Student: What surface does this nanobody cover on its target, a VWFC domain-containing protein from Mytilus? I number each chain sequentially.

Target: MNGTMYVVFAVLVAYVRCATHYIPQTDCVYNGAIVKDGDQFDRIENCETCQCYKGGISCYGFGQHIVDHRYDCKIVKVDNCWEEAVLVSEESTPCPSFSAVPMGRK

Starting nanobody: QVQLQESGGGLVQPGGSLRLSCAASGFTIRNYRMSWVRQAPGEGREWVSDITPRTGRTFYADSVKGRFTIARDNVKNTLYLLMDSLKSDDTAVYYCARTLFFGGPRSGSYSHWGQGTQVTVSS

In silico complex, binder last:
């Protein structure tokens, strides 16, 4: 092998080491940021939570939508993705009876 | 990975105070409903307090209202339970828990739990 072949090998080895150190194959990339394998992040605008698993990102609905409640309760919208049912007479007390579903993806 | 680690428990005299901490990793605590749940010896688990995502609306069990305060530090990604005027009935293992749904003040809606920290109130 001459000097040209040696330089090419050395550069490739150095480049591979840097790339391997920077982005492990089991990690994910989202909007230019690294998400570690097993970690979660949220897309609040869409009411979604996402998880990185072995280099893949999967997302599901995040939040709570109240669909029914006892007559003496009311719905309080905590944010775009979360509703609570509370007593009309005391908003610091959870409604004793209500039904909820996951907030739909937006 | 999602993890919750409680600390700050201990032995305290009646009327005393403690601050429990729950350090969260692997997720952003501000984006989830977070809870404190306790379990006394020989008893089932009892919901203590909740804090809602983002805006931080707080809820308390009747047994602790006016004595306990739930708080959240979004910079440190940590949940707190400030306990004042402690009674012997408050003796329990205190757990930090994360929920995706509010299905009532009971168990079954929690996706992740910490290991627990012991609080003992004795004369």
């Amino acid at each position: 092998m001459n000097g040209t072949m040696y330089v090419v090998f050395a550069v490739l080895v150095a480049y591979v080491r840097c790339a391997t150190h920077y982005i492990p194959q089991t990690d994910c990339v989202y909007n230019g940021a690294i998400v570690k394998d097993g970690d979660q992040f949220d897309r609040i605008e869409n009411c979604e939570t996402c998880q990185c698993y072995k280099g893949g990102i999967s997302c599901y609905g995040f939040g709570q939508h109240i669909v029914d409640h006892r007559y003496d309760c009311k719905i309080v919208k905590v944010d775009n993705c979360w509703e609570e049912a509370v007593l009309v007479s005391e908003e610091s007390t959870p409604c004793p009876s209500f039904s909820a579903v996951p907030m739909g993806r937006k | 990975q999602v993890q919750l680690q409680e600390s700050g428990g201990g032995l305290v005299q009646p009327g005393g105070s403690l601050r429990l901490s729950c350090a969260a990793s692997g997720f952003t605590i501000r984006n989830y409903r977070m809870s404190w749940v306790r379990q006394a010896p020989g008893e089932g688990r009892e919901w203590v307090s909740d804090i809602t995502p983002r805006t931080g609306r707080t809820f308390y069990a009747d047994s602790v209202k006016g004595r306990f305060t739930i708080a959240r530090d979004n910079v440190k990604n940590t949940l707190y339970l400030l306990m004042d005027s402690l009674k012997s009935d408050d003796t329990a293992v205190y757990y930090c828990a994360r929920t995706l749904f509010f299905g009532g003040p009971r168990s079954g809606s929690y996706s992740h739990w910490g290991q627990g920290t012991q609080v003992t109130v004795s004369s």

Tutor: It covers mostly strands and loops, where acidic side chains lie among aromatic and aliphatic ones. All structures and outcomes here are computed rather than measured, so real binding may differ.

Student: What does Asn31Asp/Phe101Pro do to the binder?

Tutor: Predicted binding is weaker, so the starting design stays. In CDR1, Asn31 hydrogen-bonds to target Asp42, which aspartate might repel, while proline might distort CDR3. The variant has no reliable pose to separate these possibilities.

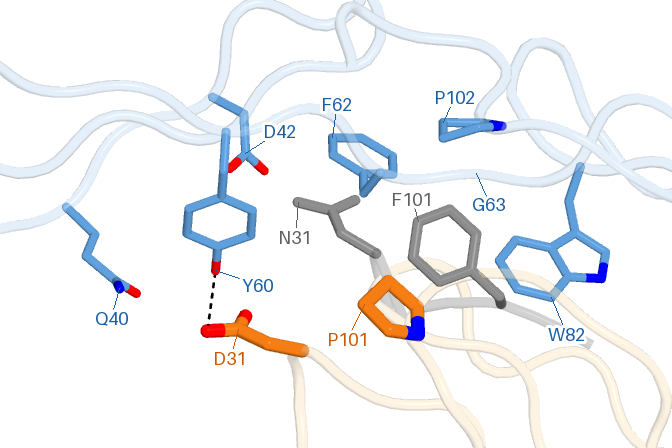
Asn31Asp/Phe101Pro, with old side chains gray, new ones orange, and target residues including Asp42, Gly63 and Trp82 blue. Dashes in these pictures mark polar contacts in a single prediction; some don't hold up in repeat predictions, and the text doesn't count them.

Student: And Phe101Tyr?

Tutor: It is predicted to boost binding and becomes the running best. Phenylalanine only grazes target Gly63, Gln64 and Trp82, whereas tyrosine rests against target Gly63 and Pro102. The longer aromatic side chain may fit more snugly here.

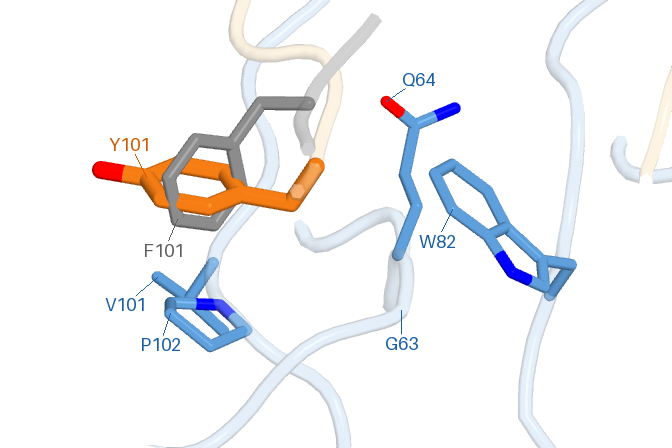
Phe101Tyr with target Gly63, Gln64, Trp82 and Pro102.

Student: What about Thr99Val?

Tutor: The calculation strongly disfavors it. Thr99 in CDR3 only brushes target Trp82, and the variant cannot be placed confidently. So light a contact does not explain the loss.

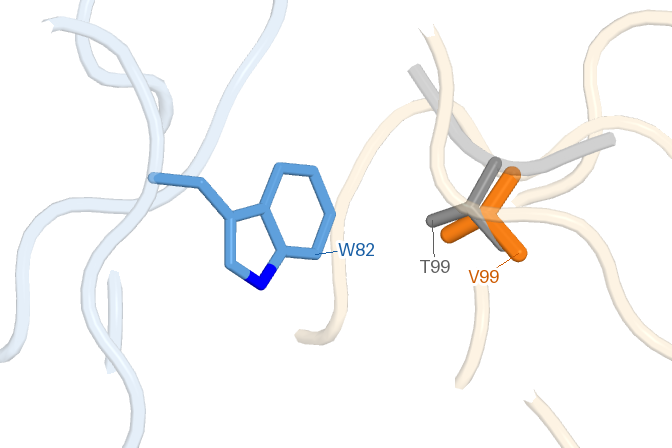
Thr99Val beside target Trp82.

Student: How does Tyr32Trp/Thr52Ser fare?

Tutor: Predicted binding is much stronger, and both edits carry forward. In CDR1, Tyr32 hydrogen-bonds to target Gln40, Asp42 and Thr49; tryptophan instead lies against target Thr49 and Phe62. In CDR2, Ser52 trades threonine's packing against target Val78 and Glu84 for a hydrogen bond to that glutamate. A broad ring on a nonpolar patch and a small hydroxyl donor beside an acid could both help.

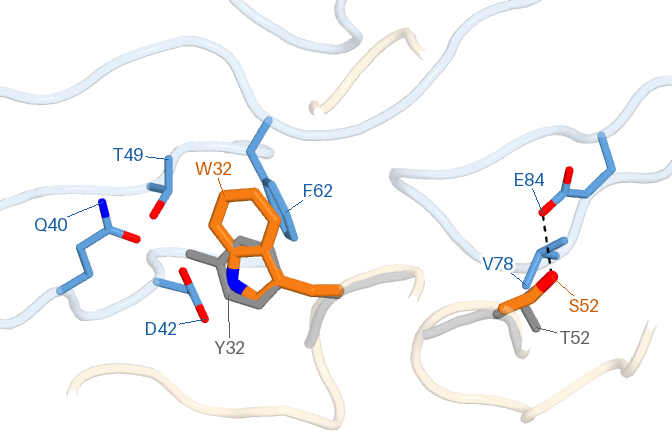
Tyr32Trp/Thr52Ser with target Thr49, Phe62, Val78 and Glu84.

Student: What happens with Phe59His/Phe102Leu?

Tutor: This variant is expected to be a much weaker binder. In CDR2, His59 hydrogen-bonds to target Glu84 but loses phenylalanine's contact with target Val86. In CDR3, Leu102 gives up packing against target Val101 and Pro102. New backbone hydrogen bonds from CDR3 to target Gly63, Gln64 and Ala100 apparently cannot replace the lost nonpolar contact.

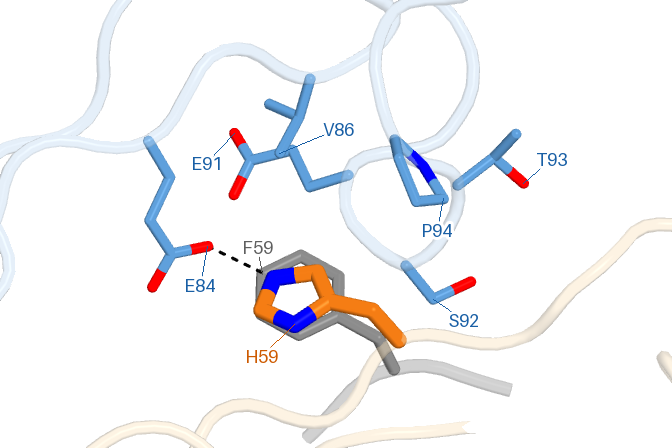
Phe59His with target Glu84, Val86, Ser92 and Pro94.

Student: And Trp32Tyr?

Tutor: It is predicted to weaken binding greatly. Tryptophan's fit against target Thr49 and Phe62 gives way to an uncertain pose. Because the binder keeps Ser52, this reversal isolates Trp32 as important in this background, perhaps for its larger ring.

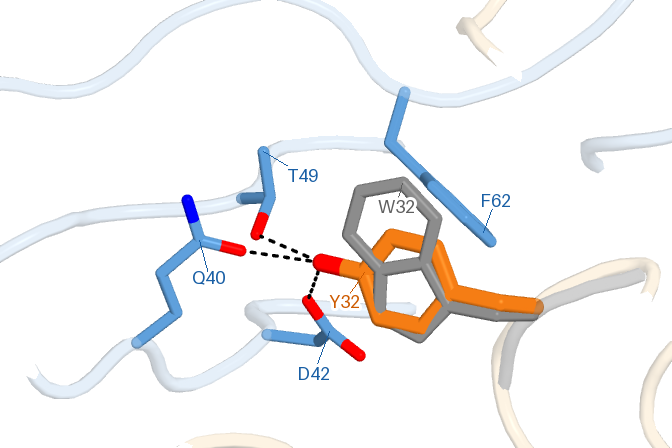
Trp32Tyr with target Gln40, Asp42, Thr49 and Phe62.

Student: What comes of Asn31Asp/Phe59Tyr?

Tutor: Predicted binding is far weaker. Asn31 touches target Asp42, Ile44 and Phe62, but aspartate holds no lasting contact, consistent with repulsion between acids. Of Phe59's target partners, Glu84, Val86, Ser92 and Pro94, tyrosine keeps only the proline, so its hydroxyl may fit poorly.

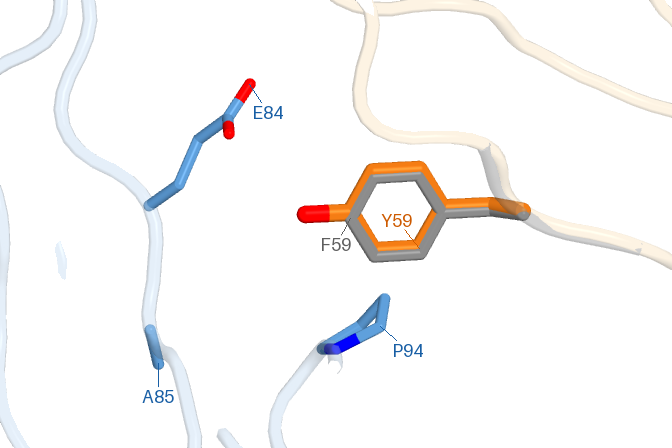
Phe59Tyr with target Glu84, Ala85 and Pro94, the old binder laid onto the new pose.

Student: How about Ser52Arg/Arg54His?

Tutor: The pair is strongly disfavored by the calculation, and no dependable pose emerges. Ser52 hydrogen-bonds to target Glu84, and its CDR2 neighbor Arg54 forms a salt bridge with target Asp79. Arginine may be too bulky for serine's place, while the shorter, mostly neutral histidine is a poor partner for a salt bridge.

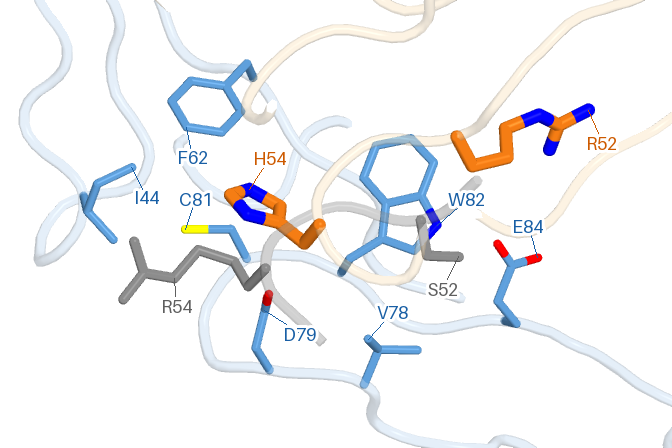
Ser52Arg/Arg54His with target Asp79, Trp82 and Glu84.

Student: What does Thr55Ser/Arg98Thr do?

Tutor: It is predicted to diminish binding. Without threonine's methyl group, Ser55 in CDR2 hardly reaches target Val78, and Thr98 in CDR3 lacks arginine's hydrogen bond to target Gln40. The pose shifts: binder Thr28 now bonds to that glutamine, but binder Gln1, Val2 and Gly26 lose their hold on target Asp39 and Gln40.

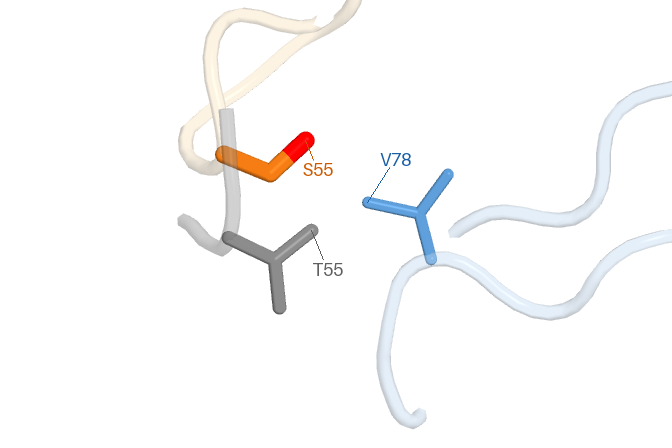
Thr55Ser beside target Val78.

Student: And Arg57Pro/Tyr101Phe?

Tutor: This variant is expected to be a stronger binder and becomes the running best. In CDR2, Pro57 abandons arginine's salt bridge and hydrogen bond with target Glu91 and settles against target Glu84. Phe101 keeps contact with target Phe62 and exchanges target Gly63 for Pro102, while binder Arg106 gains packing against target Pro96. Closer packing may outweigh the lost charge pair. Since tyrosine was favored at 101 earlier, proline is a tempting explanation, but it is not tested alone.

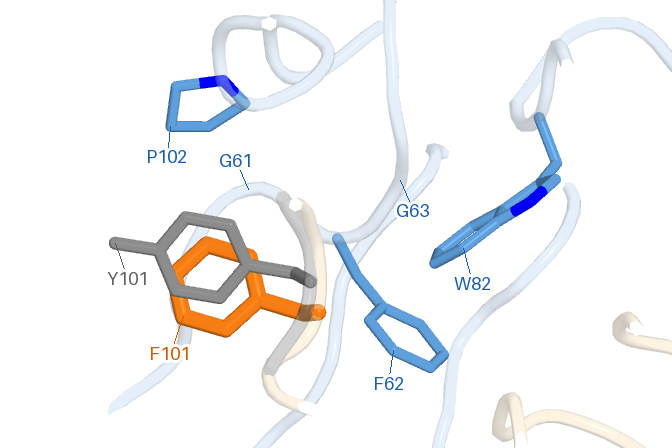
Tyr101Phe with target Phe62, Gly63 and Pro102.

Student: What about Asn31Trp/Phe59Asp?

Tutor: Predicted binding is much weaker, with no trustworthy placement. Tryptophan may crowd the spot where Asn31 bonds to target Asp42. Aspartate replaces a ring lying across target Val86 and Pro94, and would put negative charge near target Glu84.

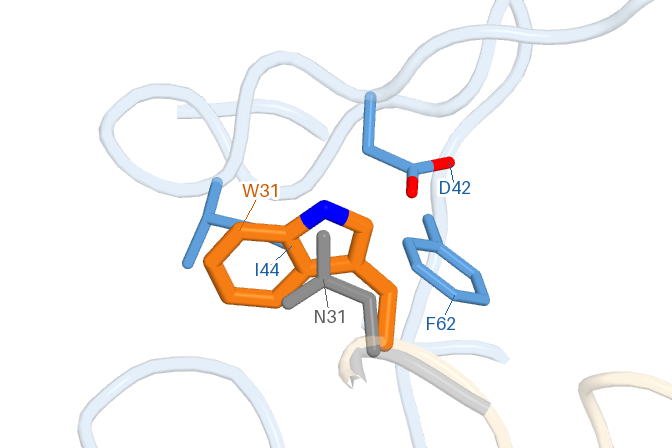
Asn31Trp with target Asp42, Ile44 and Phe62, the variant laid onto the earlier design's pose.

Student: How does Trp32Gln/Ser52Tyr fare?

Tutor: It is predicted to diminish binding sharply, and its pose is unresolved. Glutamine probably cannot cover target Thr49 and Phe62 as tryptophan does, and tyrosine may not fit where serine bonds to target Glu84.

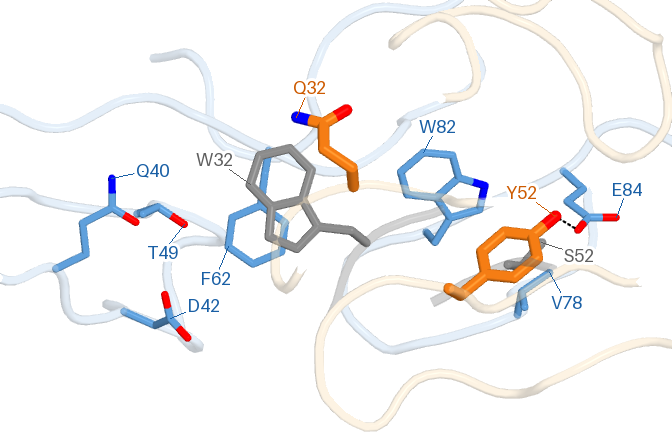
Trp32Gln/Ser52Tyr with target Thr49, Phe62, Trp82 and Glu84.

Student: What happens with Gly56Ala/Arg98Trp?

Tutor: The calculation heavily disfavors it. Ala56 in CDR2 meets target Val78 more fully than glycine does, but Trp98 loses the hydrogen bond to target Gln40. Binder Gln1, Val2 and Gly26 again lose their contacts with that strand. Both variants lacking Arg98 share this pattern, suggesting that it secures this edge, though neither changes it alone.

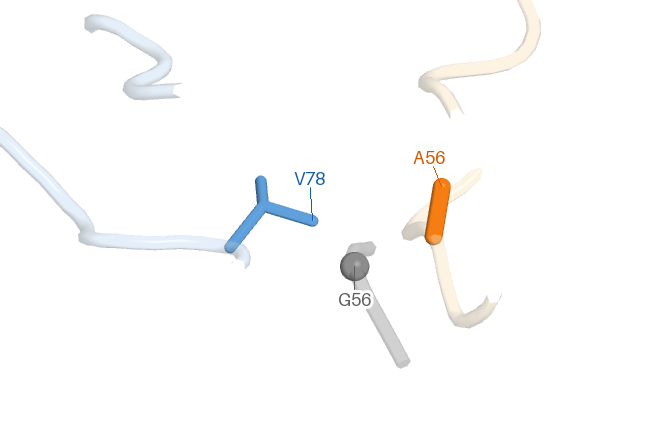
Gly56Ala beside target Val78.

Student: And Ser52Tyr/Arg106Leu?

Tutor: This is expected to be a far weaker binder, with no convincing pose. Ser52 hydrogen-bonds to target Glu84, and Arg106 in CDR3 to the backbone of target Pro96, a bond leucine's side chain cannot make. Crowding at binder position 52 is again plausible, but each bulky replacement there comes with another edit.

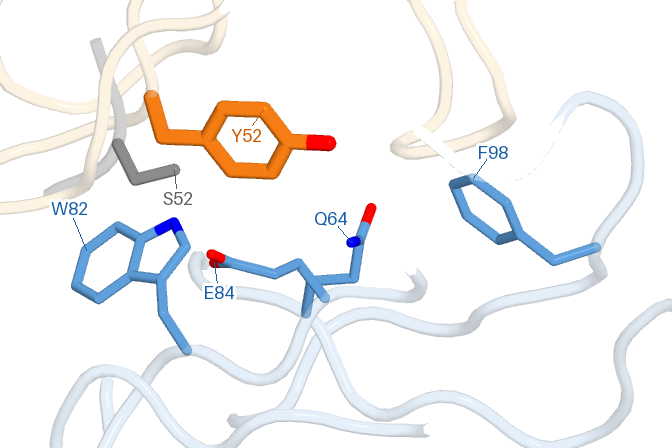
Ser52Tyr with target Gln64, Trp82, Glu84 and Phe98.

Student: What does Arg33Tyr/Phe102Val do?

Tutor: It is predicted to weaken binding substantially. In CDR1, Tyr33 still touches target Trp82, but a hydrogen bond replaces arginine's salt bridge to target Glu84, and binder Ser52 loses its bond to that acid. Val102 contacts target Gln64 and Trp82 but leaves target Val101 and Pro102. Both lost charge and shorter reach may matter.

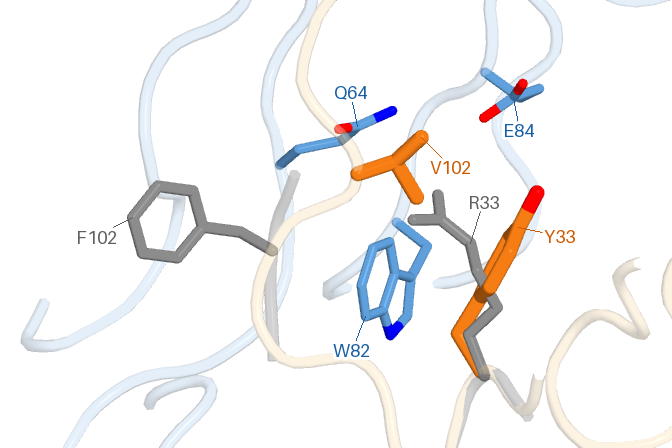
Arg33Tyr/Phe102Val with target Gln64, Trp82 and Glu84, the old binder laid onto the new pose.

Student: How about Pro53Phe?

Tutor: Predicted binding is far weaker. Pro53 in CDR2 rests on target Trp82, and phenylalanine additionally reaches target Ile44, Phe62 and Asp79. However, binder Asn31 and Trp32 lose contact with target Phe62, and binder Arg33 loses its bond to target Gln64. The new ring seems to gain its contacts at CDR1's expense.

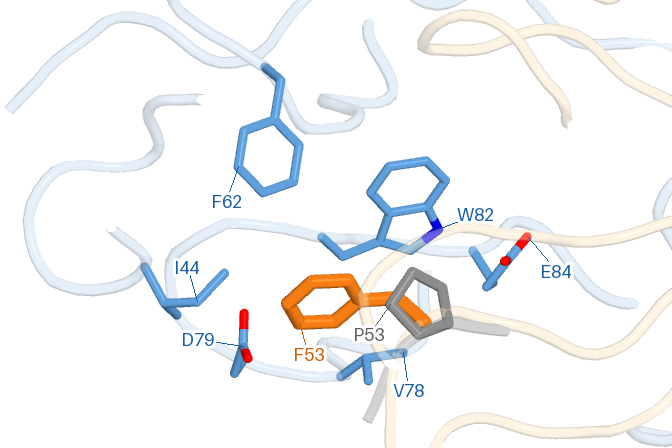
Pro53Phe with target Ile44, Phe62, Asp79 and Trp82.

Student: And Trp32Met?

Tutor: It is disfavored by the calculation. Methionine keeps contact with target Phe62 but not Thr49, and binder Asn31 loses its contact with that phenylalanine. A flexible nonpolar chain appears to replace the broad ring only partly.

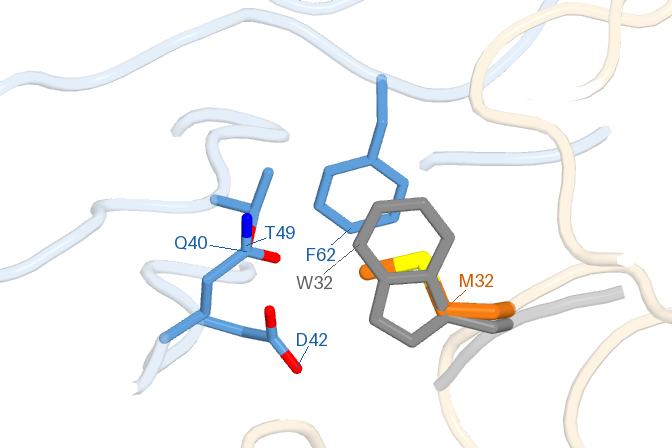
Trp32Met with target Gln40, Asp42, Thr49 and Phe62.

Student: Which design is best overall?

Tutor: The one carrying Tyr32Trp/Thr52Ser/Arg57Pro, with position 101 back at phenylalanine. Its modelled interface is confident, and its predicted binding is much stronger than the starting design's.

Its sequence: QVQLQESGGGLVQPGGSLRLSCAASGFTIRNWRMSWVRQAPGEGREWVSDISPRTGPTFYADSVKGRFTIARDNVKNTLYLLMDSLKSDDTAVYYCARTLFFGGPRSGSYSHWGQGTQVTVSS

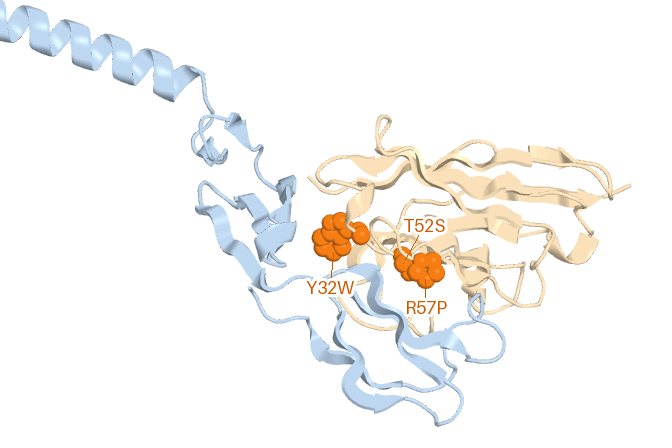
The final complex, target pale blue and binder pale orange, with the Tyr32Trp/Thr52Ser/Arg57Pro side chains as orange spheres.

Student: So what does this target want from a binder?

Tutor: The predictions favor aromatic rings on its nonpolar patches: binder Trp32 against target Thr49 and Phe62, binder Phe59 across target Val86 and Pro94, and rings at binder positions 101 and 102 near target Pro102. They also favor partners for its polar groups: binder Arg33 and Ser52 for target Glu84, binder Arg54 for target Asp79, binder Asn31 for target Asp42, and binder Arg98 for target Gln40. Compact residues appear to suit binder positions 52, 53 and 57.

In the binder, they argue against acids at 31 or 59, bulk at 52 or 53, valine at 99, and replacing Trp32, Phe59, Phe102 or those arginines. Much of this rests on paired edits, so the clearest advice is to keep Trp32, Pro53 and Thr99.